The target is an antitoxin VbhA family protein from Burkholderiaceae.

Target sequence: MAKKLNSTERQRELRERFRQADAISRLEGYEPDDFEEAQKERLIVGEITAEEFIAIMAAYAREGALGRMR

Starting nanobody binder, numbered sequentially along the chain: EVQLLESGGGLVQAGDSLRLSCAASGRLFSNYVMGWFRQAPGKEREFVAAITGIIGSAYYADSVKGRFTISRDNAKNTVYLQMNSLKPEDTAIYYCAAMSPFLLLFFDVPESYVYWGQGTQVTVSS

Here is the predicted structure of the unmutated complex.
């Protein structure tokens, strides 16, 4: 379970992909919180894989949706 | 909690058109990115199309571009998949799904979707 940091080039690529997706999501009324921004950074740097990121954020979204519906 | 129910599936001939509907219950439908996935026997679930809630940006798998159109009617809490020029390869169970817009980068990954319908069968004979 060795995790290697992403290269500078890979990090720039990921930041641009998130910038584009986030611009669309912001138009949909999405505002990232501190936890979500932290997980994006972990993925960009290479601390977690895309699969791990998706799992974390899907669980967070389900929990947040239930909390907001109260 | 969001509950999703697909309808409109059936048996058609190659070249025919078919329109699937996905009725959503629950609150905040317009906040979700809605998607369609399909699963043929012996295969993994694959992405078909997705549409965002407010702006209505649409995304398609390459295999359906130009033939399928996703749309939504937020007043009716309903998502549609218009399927034209159907091929036998389109035969599958079609599933409606919902995900949070903050996972939009991963709109084509099934694990990104948190609510799923039970599916409707589409069979296209040659």
């Amino acid at each position: 379970m060795a995790k290697k940091l992403n290269s500078t080039e890979r990090q720039r690529e990921l930041r641009e992909r998130f910038r584009q997706a986030d611009a669309i999501s912001r138009l949909e009324g999405y505002e990232p919180d501190d936890f979500e921004e932290a997980q994006k950074e972990r993925l960009i740097v290479g601390e977690i894989t895309a699969e791990e990121f998706i799992a974390i954020m899907a669980a967070y979204a389900r929990e947040g949706a239930l909390g907001r519906m109260r | 909690e969001v509950q999703l129910l697909e309808s409109g599936g059936g048996l058609v001939q190659a070249g025919d058109s078919l329109r699937l509907s996905c009725a959503a219950s629950g609150r905040l439908f317009s906040n979700y990115v809605m998607g369609w996935f399909r699963q043929a026997p012996g295969k993994e679930r694959e992405f078909v199309a997705a549409i965002t809630g407010i702006i209505g940006s649409a995304y398609y798998a390459d295999s359906v571009k130009g033939r399928f159109t996703i749309s939504r009617d937020n007043a009716k809490n309903t998502v549609y998949l218009q399927m034209n020029s159907l091929k036998p390869e389109d035969t599958a169970i079609y599933y409606c799904a919902a995900m949070s817009p903050f996972l939009l980068l991963f709109f084509d990954v099934p694990e990104s979707y948190v609510y799923w319908g039970q599916g409707t069968q589409v069979t296209v004979s040659s």

All structures and effects on binding here are a prediction model's guesses, presumably sensible but not measured.

What does the mutation L28Y do in the binder's CDR1 loop, where Leu28 has no consistent contact with the target?

Result: Computed binding is about the same, so the starting design stays. Tyr28 only brushes the target's Arg68, probably too lightly for the ring to add anything.

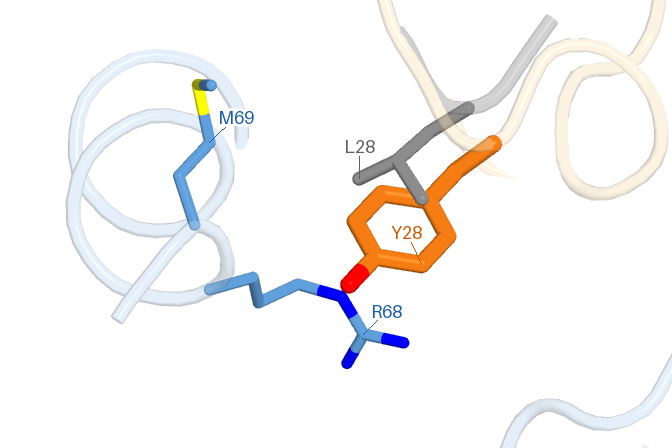
L28Y near the target's Arg68 and Met69, with the old side chain gray, the new one orange and target residues blue. Only one of the repeated predictions is pictured each time, with dashes for its possible hydrogen bonds; a bond that most other predictions lack is treated as absent in the text.

What happens when R27D and F106I are made together? The binder's Arg27, in CDR1, grazes the target's Met69, while Phe106, in CDR3, rests against the target's Leu43, Ala50, Phe53 and Ile54.

Result: Computed binding goes down sharply, and the pair is dropped. The binder can no longer be placed reliably. Reversing a charge could be responsible, as could taking a ring off a hydrophobic patch; this round cannot separate them.

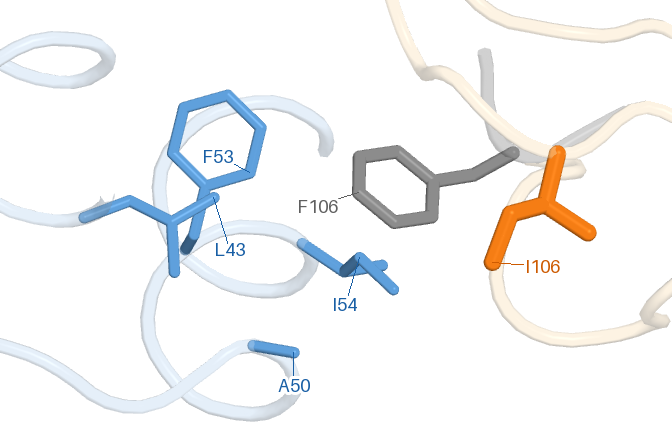
F106I with the target's Leu43, Ala50, Phe53 and Ile54.

The binder's Ser112, in CDR3, makes only glancing contact with the target's Ile54. How does a long, positively charged side chain fare there, in S112K?

Result: It comes out far behind the starting design in the prediction, with no dependable binding position. Lysine may be too large or too highly charged for a spot beside the target's hydrophobic surface.

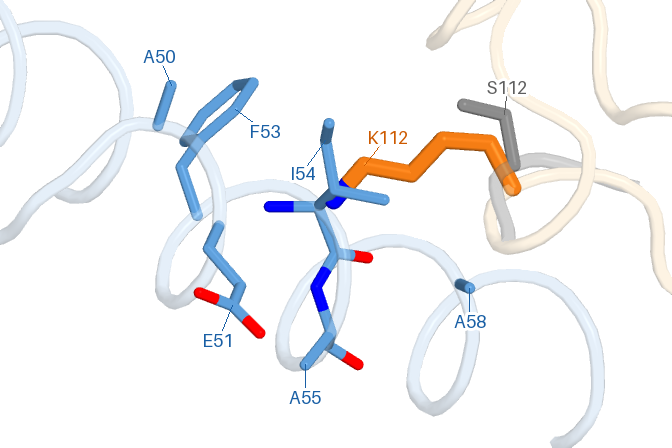
S112K laid onto the earlier design's pose, with the target's Ala50, Glu51, Phe53, Ile54, Ala55 and Ala58.

And what of S112N, which replaces the same serine beside the target's Ile54 with a neutral amide?

Result: This variant is also predicted to bind much more weakly, and its placement is uncertain. Charge alone cannot explain both losses. Serine, which stays, may be needed for its small size or for its effect on the shape of the loop.

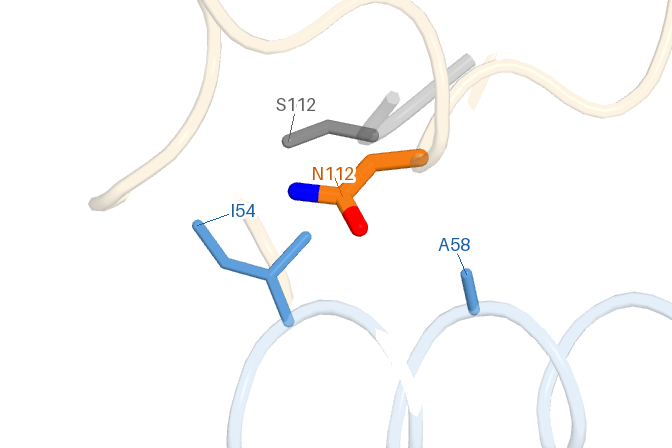
S112N with the target's Ile54 and Ala58.

In CDR2, the binder's Thr52 lies against the target's Glu28 and forms a hydrogen bond with it. What follows from lengthening this polar side chain with T52Q?

Result: The prediction hardly moves, and threonine is kept. Gln52 loses the hydrogen bond and only skims the target's Ile24 and Glu28. The bond seems dispensable, perhaps because the neighbouring CDR2 backbone also holds Glu28.

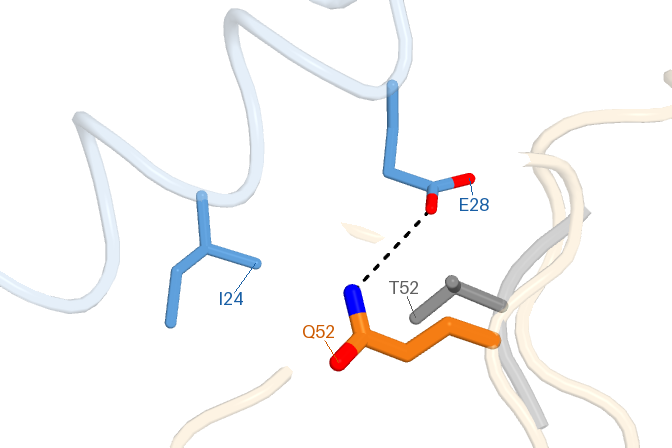
T52Q with the target's Ile24 and Glu28.

The binder's Val114, in CDR3, sits against Ala58 on a target helix. What does the large aromatic side chain of V114W do there?

Result: Computed binding goes down, and the mutation is set aside. No trustworthy arrangement of the complex emerges to show why, but the broad, rigid indole may not fit against the helix.

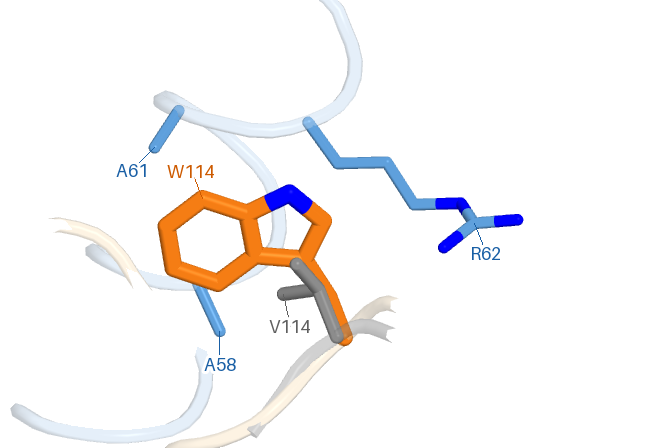
V114W with the target's Ala58, Ala61 and Arg62.

How do I54H and L103W act together? The binder's Ile54, in CDR2, touches the target's Glu28 and hydrogen-bonds to it through the backbone. Its Leu103, in CDR3, lies against the target's Phe53, Met57 and Ala58.

Result: The pair comes out behind in the prediction and is not kept. The binder's position is unresolved. Crowding by tryptophan is plausible, but the more polar histidine could also contribute.

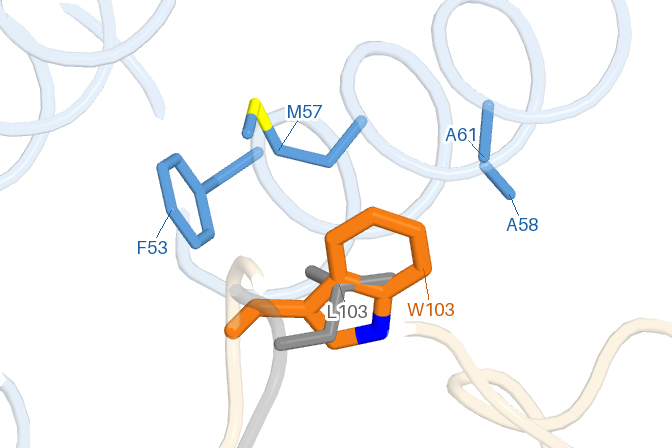
L103W with the target's Phe53, Met57, Ala58 and Ala61.

What about V114I, which adds a single carbon to the binder's valine facing the target's Ala58?

Result: Computed binding goes up, making this the best design so far, and Ile114 is carried forward. It keeps the contact with Ala58 and extends to the target's Ala61 and Arg62, a turn further along the helix. Isoleucine apparently fills space that valine leaves empty, without the bulk of tryptophan.

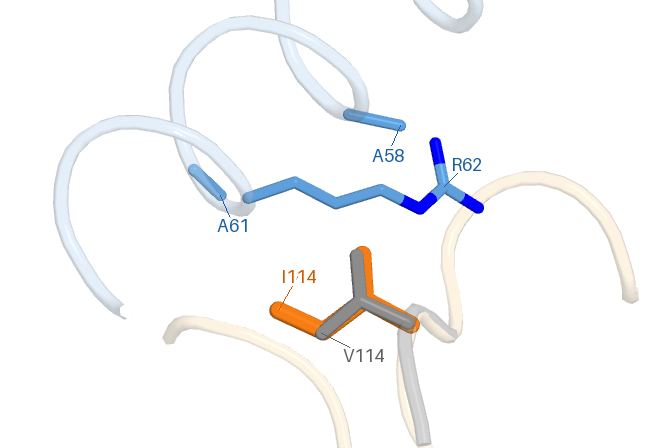
V114I with the target's Ala58, Ala61 and Arg62.

The binder's Leu105, in CDR3, leans on Arg17 and Phe18 of another target helix. What does L105W make of that site?

Result: The variant is predicted to bind more weakly than the best design so far, so leucine stays. Trp105 meets the target's Ala21 in place of Arg17 and Phe18. The binder's Asn31 also loses touch with the target's Glu28, and its Phe106 with Leu43. In this design, making room for the indole seems to disturb packing elsewhere.

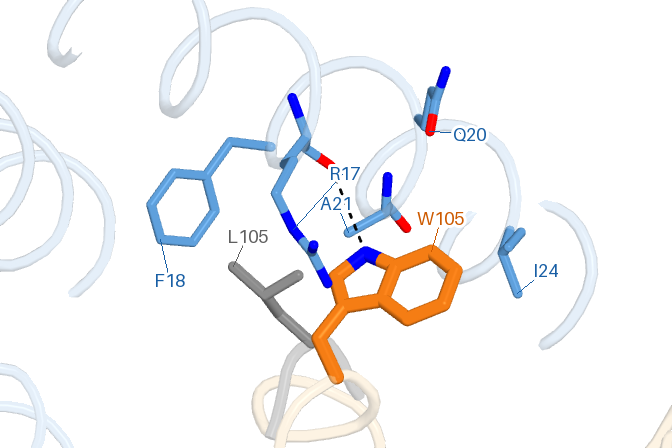
L105W with the target's Arg17, Phe18, Gln20, Ala21 and Ile24.

How does a smaller ring, introduced by L105F, compare with leucine against the target's Arg17 and Phe18?

Result: Computed binding goes down again, and the mutation is discarded. Phe105 keeps leucine's partners, though the binder's Asn31 parts from the target's Glu28. The local contacts do not explain the loss; a flat ring may simply fit less snugly than a branched chain.

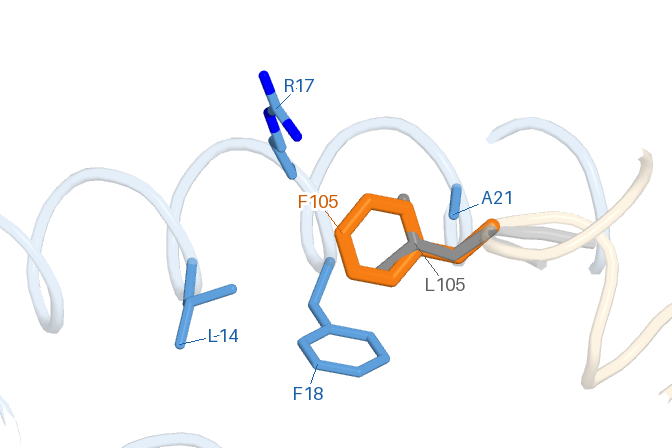
L105F with the target's Leu14, Arg17, Phe18 and Ala21.

What comes of combining I54M with L103F? The binder's Ile54 contacts the target's Glu28, with a backbone hydrogen bond, and its Leu103 meets the target's Phe53, Met57 and Ala58.

Result: In the prediction, this pair falls far behind the best design so far. Met54 preserves the Glu28 interactions, but Phe103 loses the target's Phe53. The binder's Phe29 also leaves the target's Arg68, and its Phe106 leaves Ala50. That suggests the new ring sits poorly, although neither mutation is tested alone.

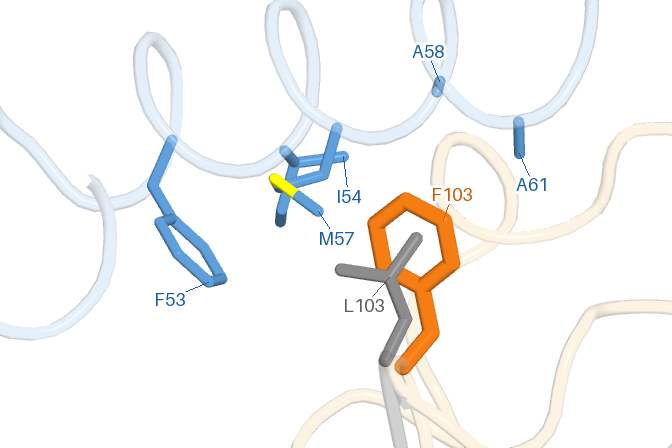
L103F with the target's Phe53, Ile54, Met57, Ala58 and Ala61.

The binder's Val109, in CDR3, rests on the target's Ile54. What happens when V109D puts a negative charge there?

Result: Predicted binding is essentially unchanged, and valine is retained. Asp109 still lies against the target's Ile54. Burying a charge is usually costly, so this position is probably at the rim of the interface, where the carboxylate can stay in water.

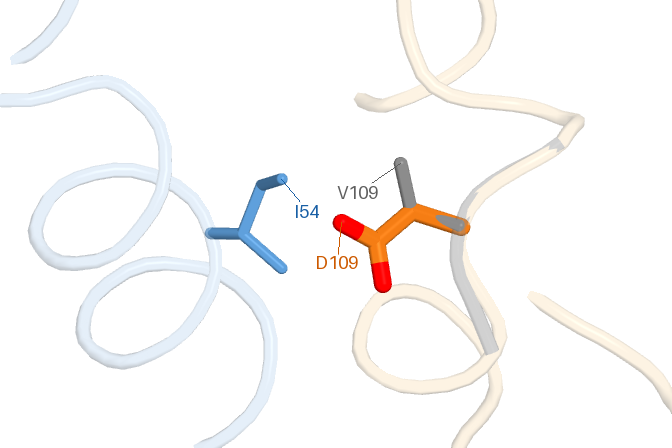
V109D with the target's Ile54.

What does F106I do by itself, replacing the binder's ring against the target's Leu43, Ala50, Phe53 and Ile54?

Result: Computed binding goes down steeply, with no credible placement of the binder, and Phe106 stays. This mutation could therefore account for the earlier loss alongside R27D. Being hydrophobic appears insufficient here: isoleucine probably lacks the reach and broad face needed to cover the patch.

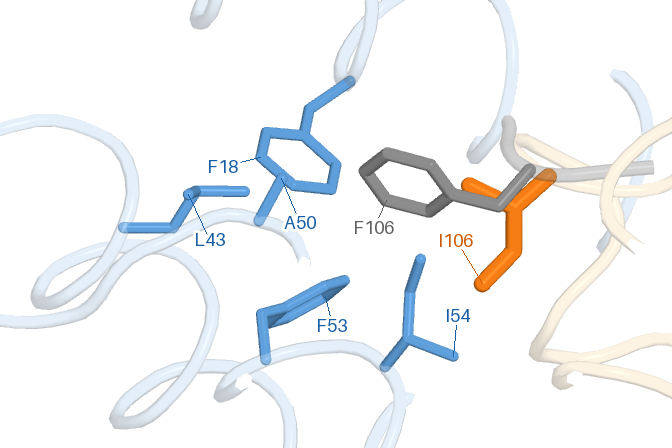
F106I with the target's Phe18, Leu43, Ala50, Phe53 and Ile54.

The binder's Thr52 hydrogen-bonds to the acidic Glu28 of the target. How does a positive charge compare, in T52R?

Result: The two designs come out about level in the prediction, so threonine remains. Arg52 forms a salt bridge with Glu28 and contacts the target's Ile24, and the binder's Leu103 picks up the target's Ile54. Meanwhile, the binder's Gly53 loses its backbone hydrogen bond to Glu28, its Leu104 leaves Ile24, and its Phe29 leaves Arg68. The gains and losses seem to cancel.

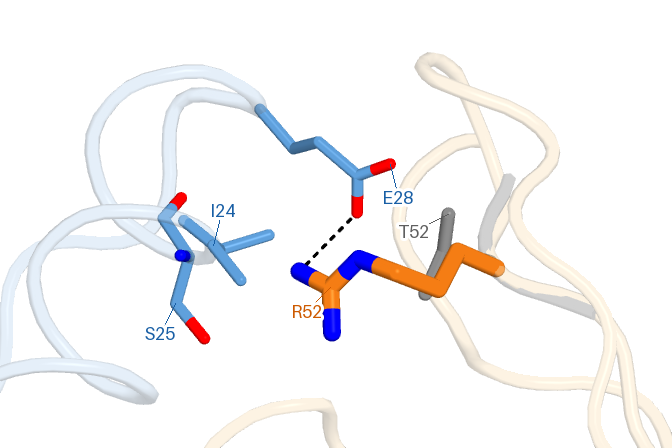
T52R with the target's Ile24, Ser25 and Glu28.

What do P101L and F106Y do together in CDR3? The binder's Pro101 touches the target's Tyr30 and makes a backbone hydrogen bond to Ser25, while its Phe106 covers the target's Leu43, Ala50, Phe53 and Ile54.

Result: The variant is predicted to bind more tightly, and both mutations join the best design so far. Leu101 keeps the hydrogen bond and nestles against Ser25, Glu28 and Tyr30, where a target helix gives way to a loop. Tyr106 holds the same patch apart from Leu43. The binder's Leu103 gains the target's Ile54, while its Asn31 loses both packing and a hydrogen bond with Glu28. Wider packing by leucine, with a ring preserved at 106, may explain the gain, but the credit cannot be divided.

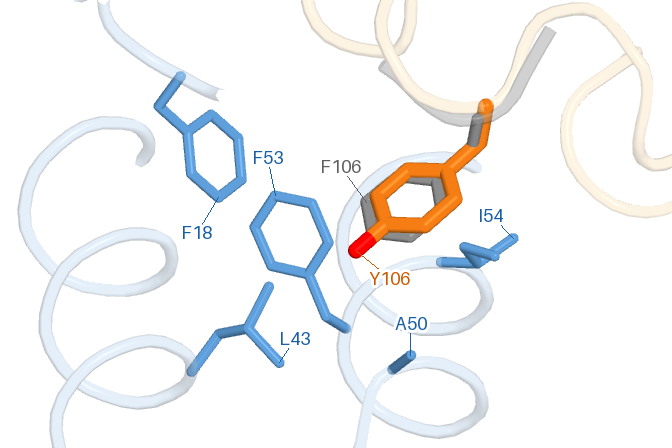
F106Y with the target's Phe18, Leu43, Ala50, Phe53 and Ile54.

The binder's Gly53 and Ile54 both make backbone hydrogen bonds to the target's Glu28, and the isoleucine also presses against it. What happens when G53W and I54A redistribute the bulk in CDR2?

Result: This pair comes out ahead in the prediction and is carried forward. Trp53 and Ala54 make the same contacts as their predecessors, and the binder's Leu103 loses the target's Ala58, so the contacts do not account for the gain. The pair might favor a loop shape that presents its backbone to Glu28.

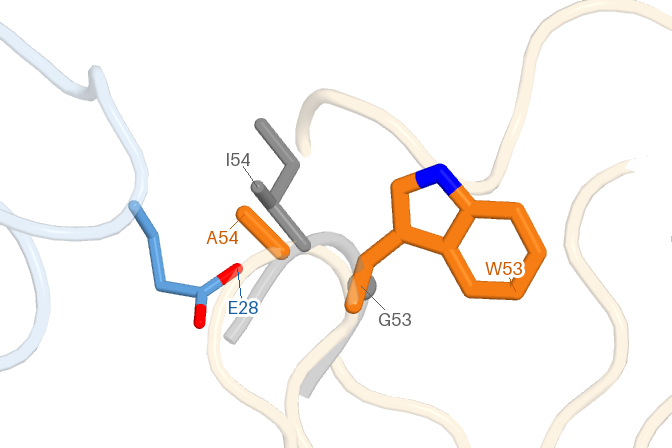
G53W and I54A with the target's Glu28.

What does the polar side chain of L28N do in CDR1, where the binder's Leu28 has no lasting contact with the target?

Result: Computed binding goes up, and Asn28 becomes part of the best design so far. It has no regular partner on the target either, leaving the gain unexplained by contacts. An indirect effect on the loop, one that tyrosine does not provide, is possible.

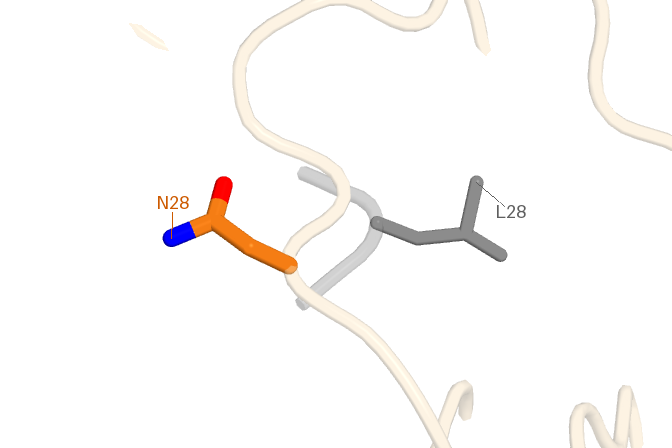
L28N, with no target residue close enough to be drawn.

How does L105W fare in the design as it now stands, where the binder's Leu105 still meets the target's Arg17 and Phe18?

Result: Computed binding holds about steady, and leucine is kept. Trp105 hydrogen-bonds to the backbone of the target's Arg17 and lies along Arg17, Gln20, Ala21 and Ile24, but the binder's Tyr106 loses the target's Leu43 and Ala50. The trade appears even. Since the same mutation lowers predicted binding in the earlier design, its effect seems to depend on the surrounding sequence.

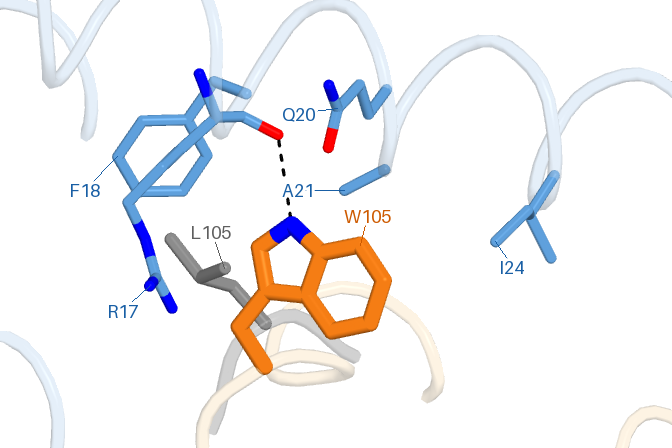
L105W with the target's Arg17, Phe18, Gln20, Ala21 and Ile24.

The best design overall carries L28N, G53W, I54A, P101L, F106Y and V114I. It is predicted to bind much more tightly than the starting design, with a confidently modelled interface.

Final sequence: EVQLLESGGGLVQAGDSLRLSCAASGRNFSNYVMGWFRQAPGKEREFVAAITWAIGSAYYADSVKGRFTISRDNAKNTVYLQMNSLKPEDTAIYYCAAMSLFLLLYFDVPESYIYWGQGTQVTVSS

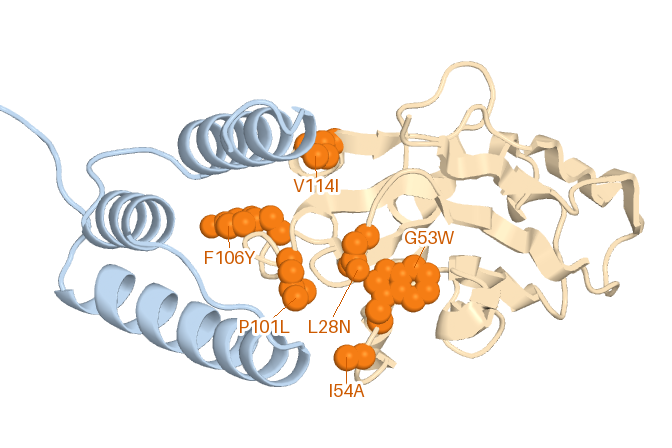
The whole final complex, with the target pale blue, the binder pale orange and the side chains that differ from the start as orange spheres.

So what does this target want from a binder? The predictions favor a hydrophobic CDR3 closely fitted to its helices. Binder position 106 calls for an aromatic ring, phenylalanine or tyrosine, which in the final complex covers the target's Leu43, Ala50, Phe53 and Ile54. Leucine suits position 103, against the target's Phe53, Ile54 and Met57, and position 105, against Arg17 and Phe18. Isoleucine suits 114, along the target's Ala58, Ala61 and Arg62. The binder's Leu101 and Phe102 meet the target around Tyr30, and its Leu104 meets Ala21 and Ile24, though no round varies 102 or 104.

In CDR2, the modelled hold on the target's Glu28 comes largely from the backbone of binder residues 53 to 55, with Trp53 and Ala54 favored as a pair. Binder positions 52 and 109 tolerate the changes tried, even charged ones, and asparagine is preferred at 28 despite having no steady partner.

The predictions argue against isoleucine at binder position 106, tryptophan at 114, and lysine or asparagine in place of Ser112. Rings at 105 are neutral at best, and rings at 103 are suspect, though tested only alongside other mutations. Across CDR3, computed binding seems to depend on whether a side chain fits without displacing its neighbours.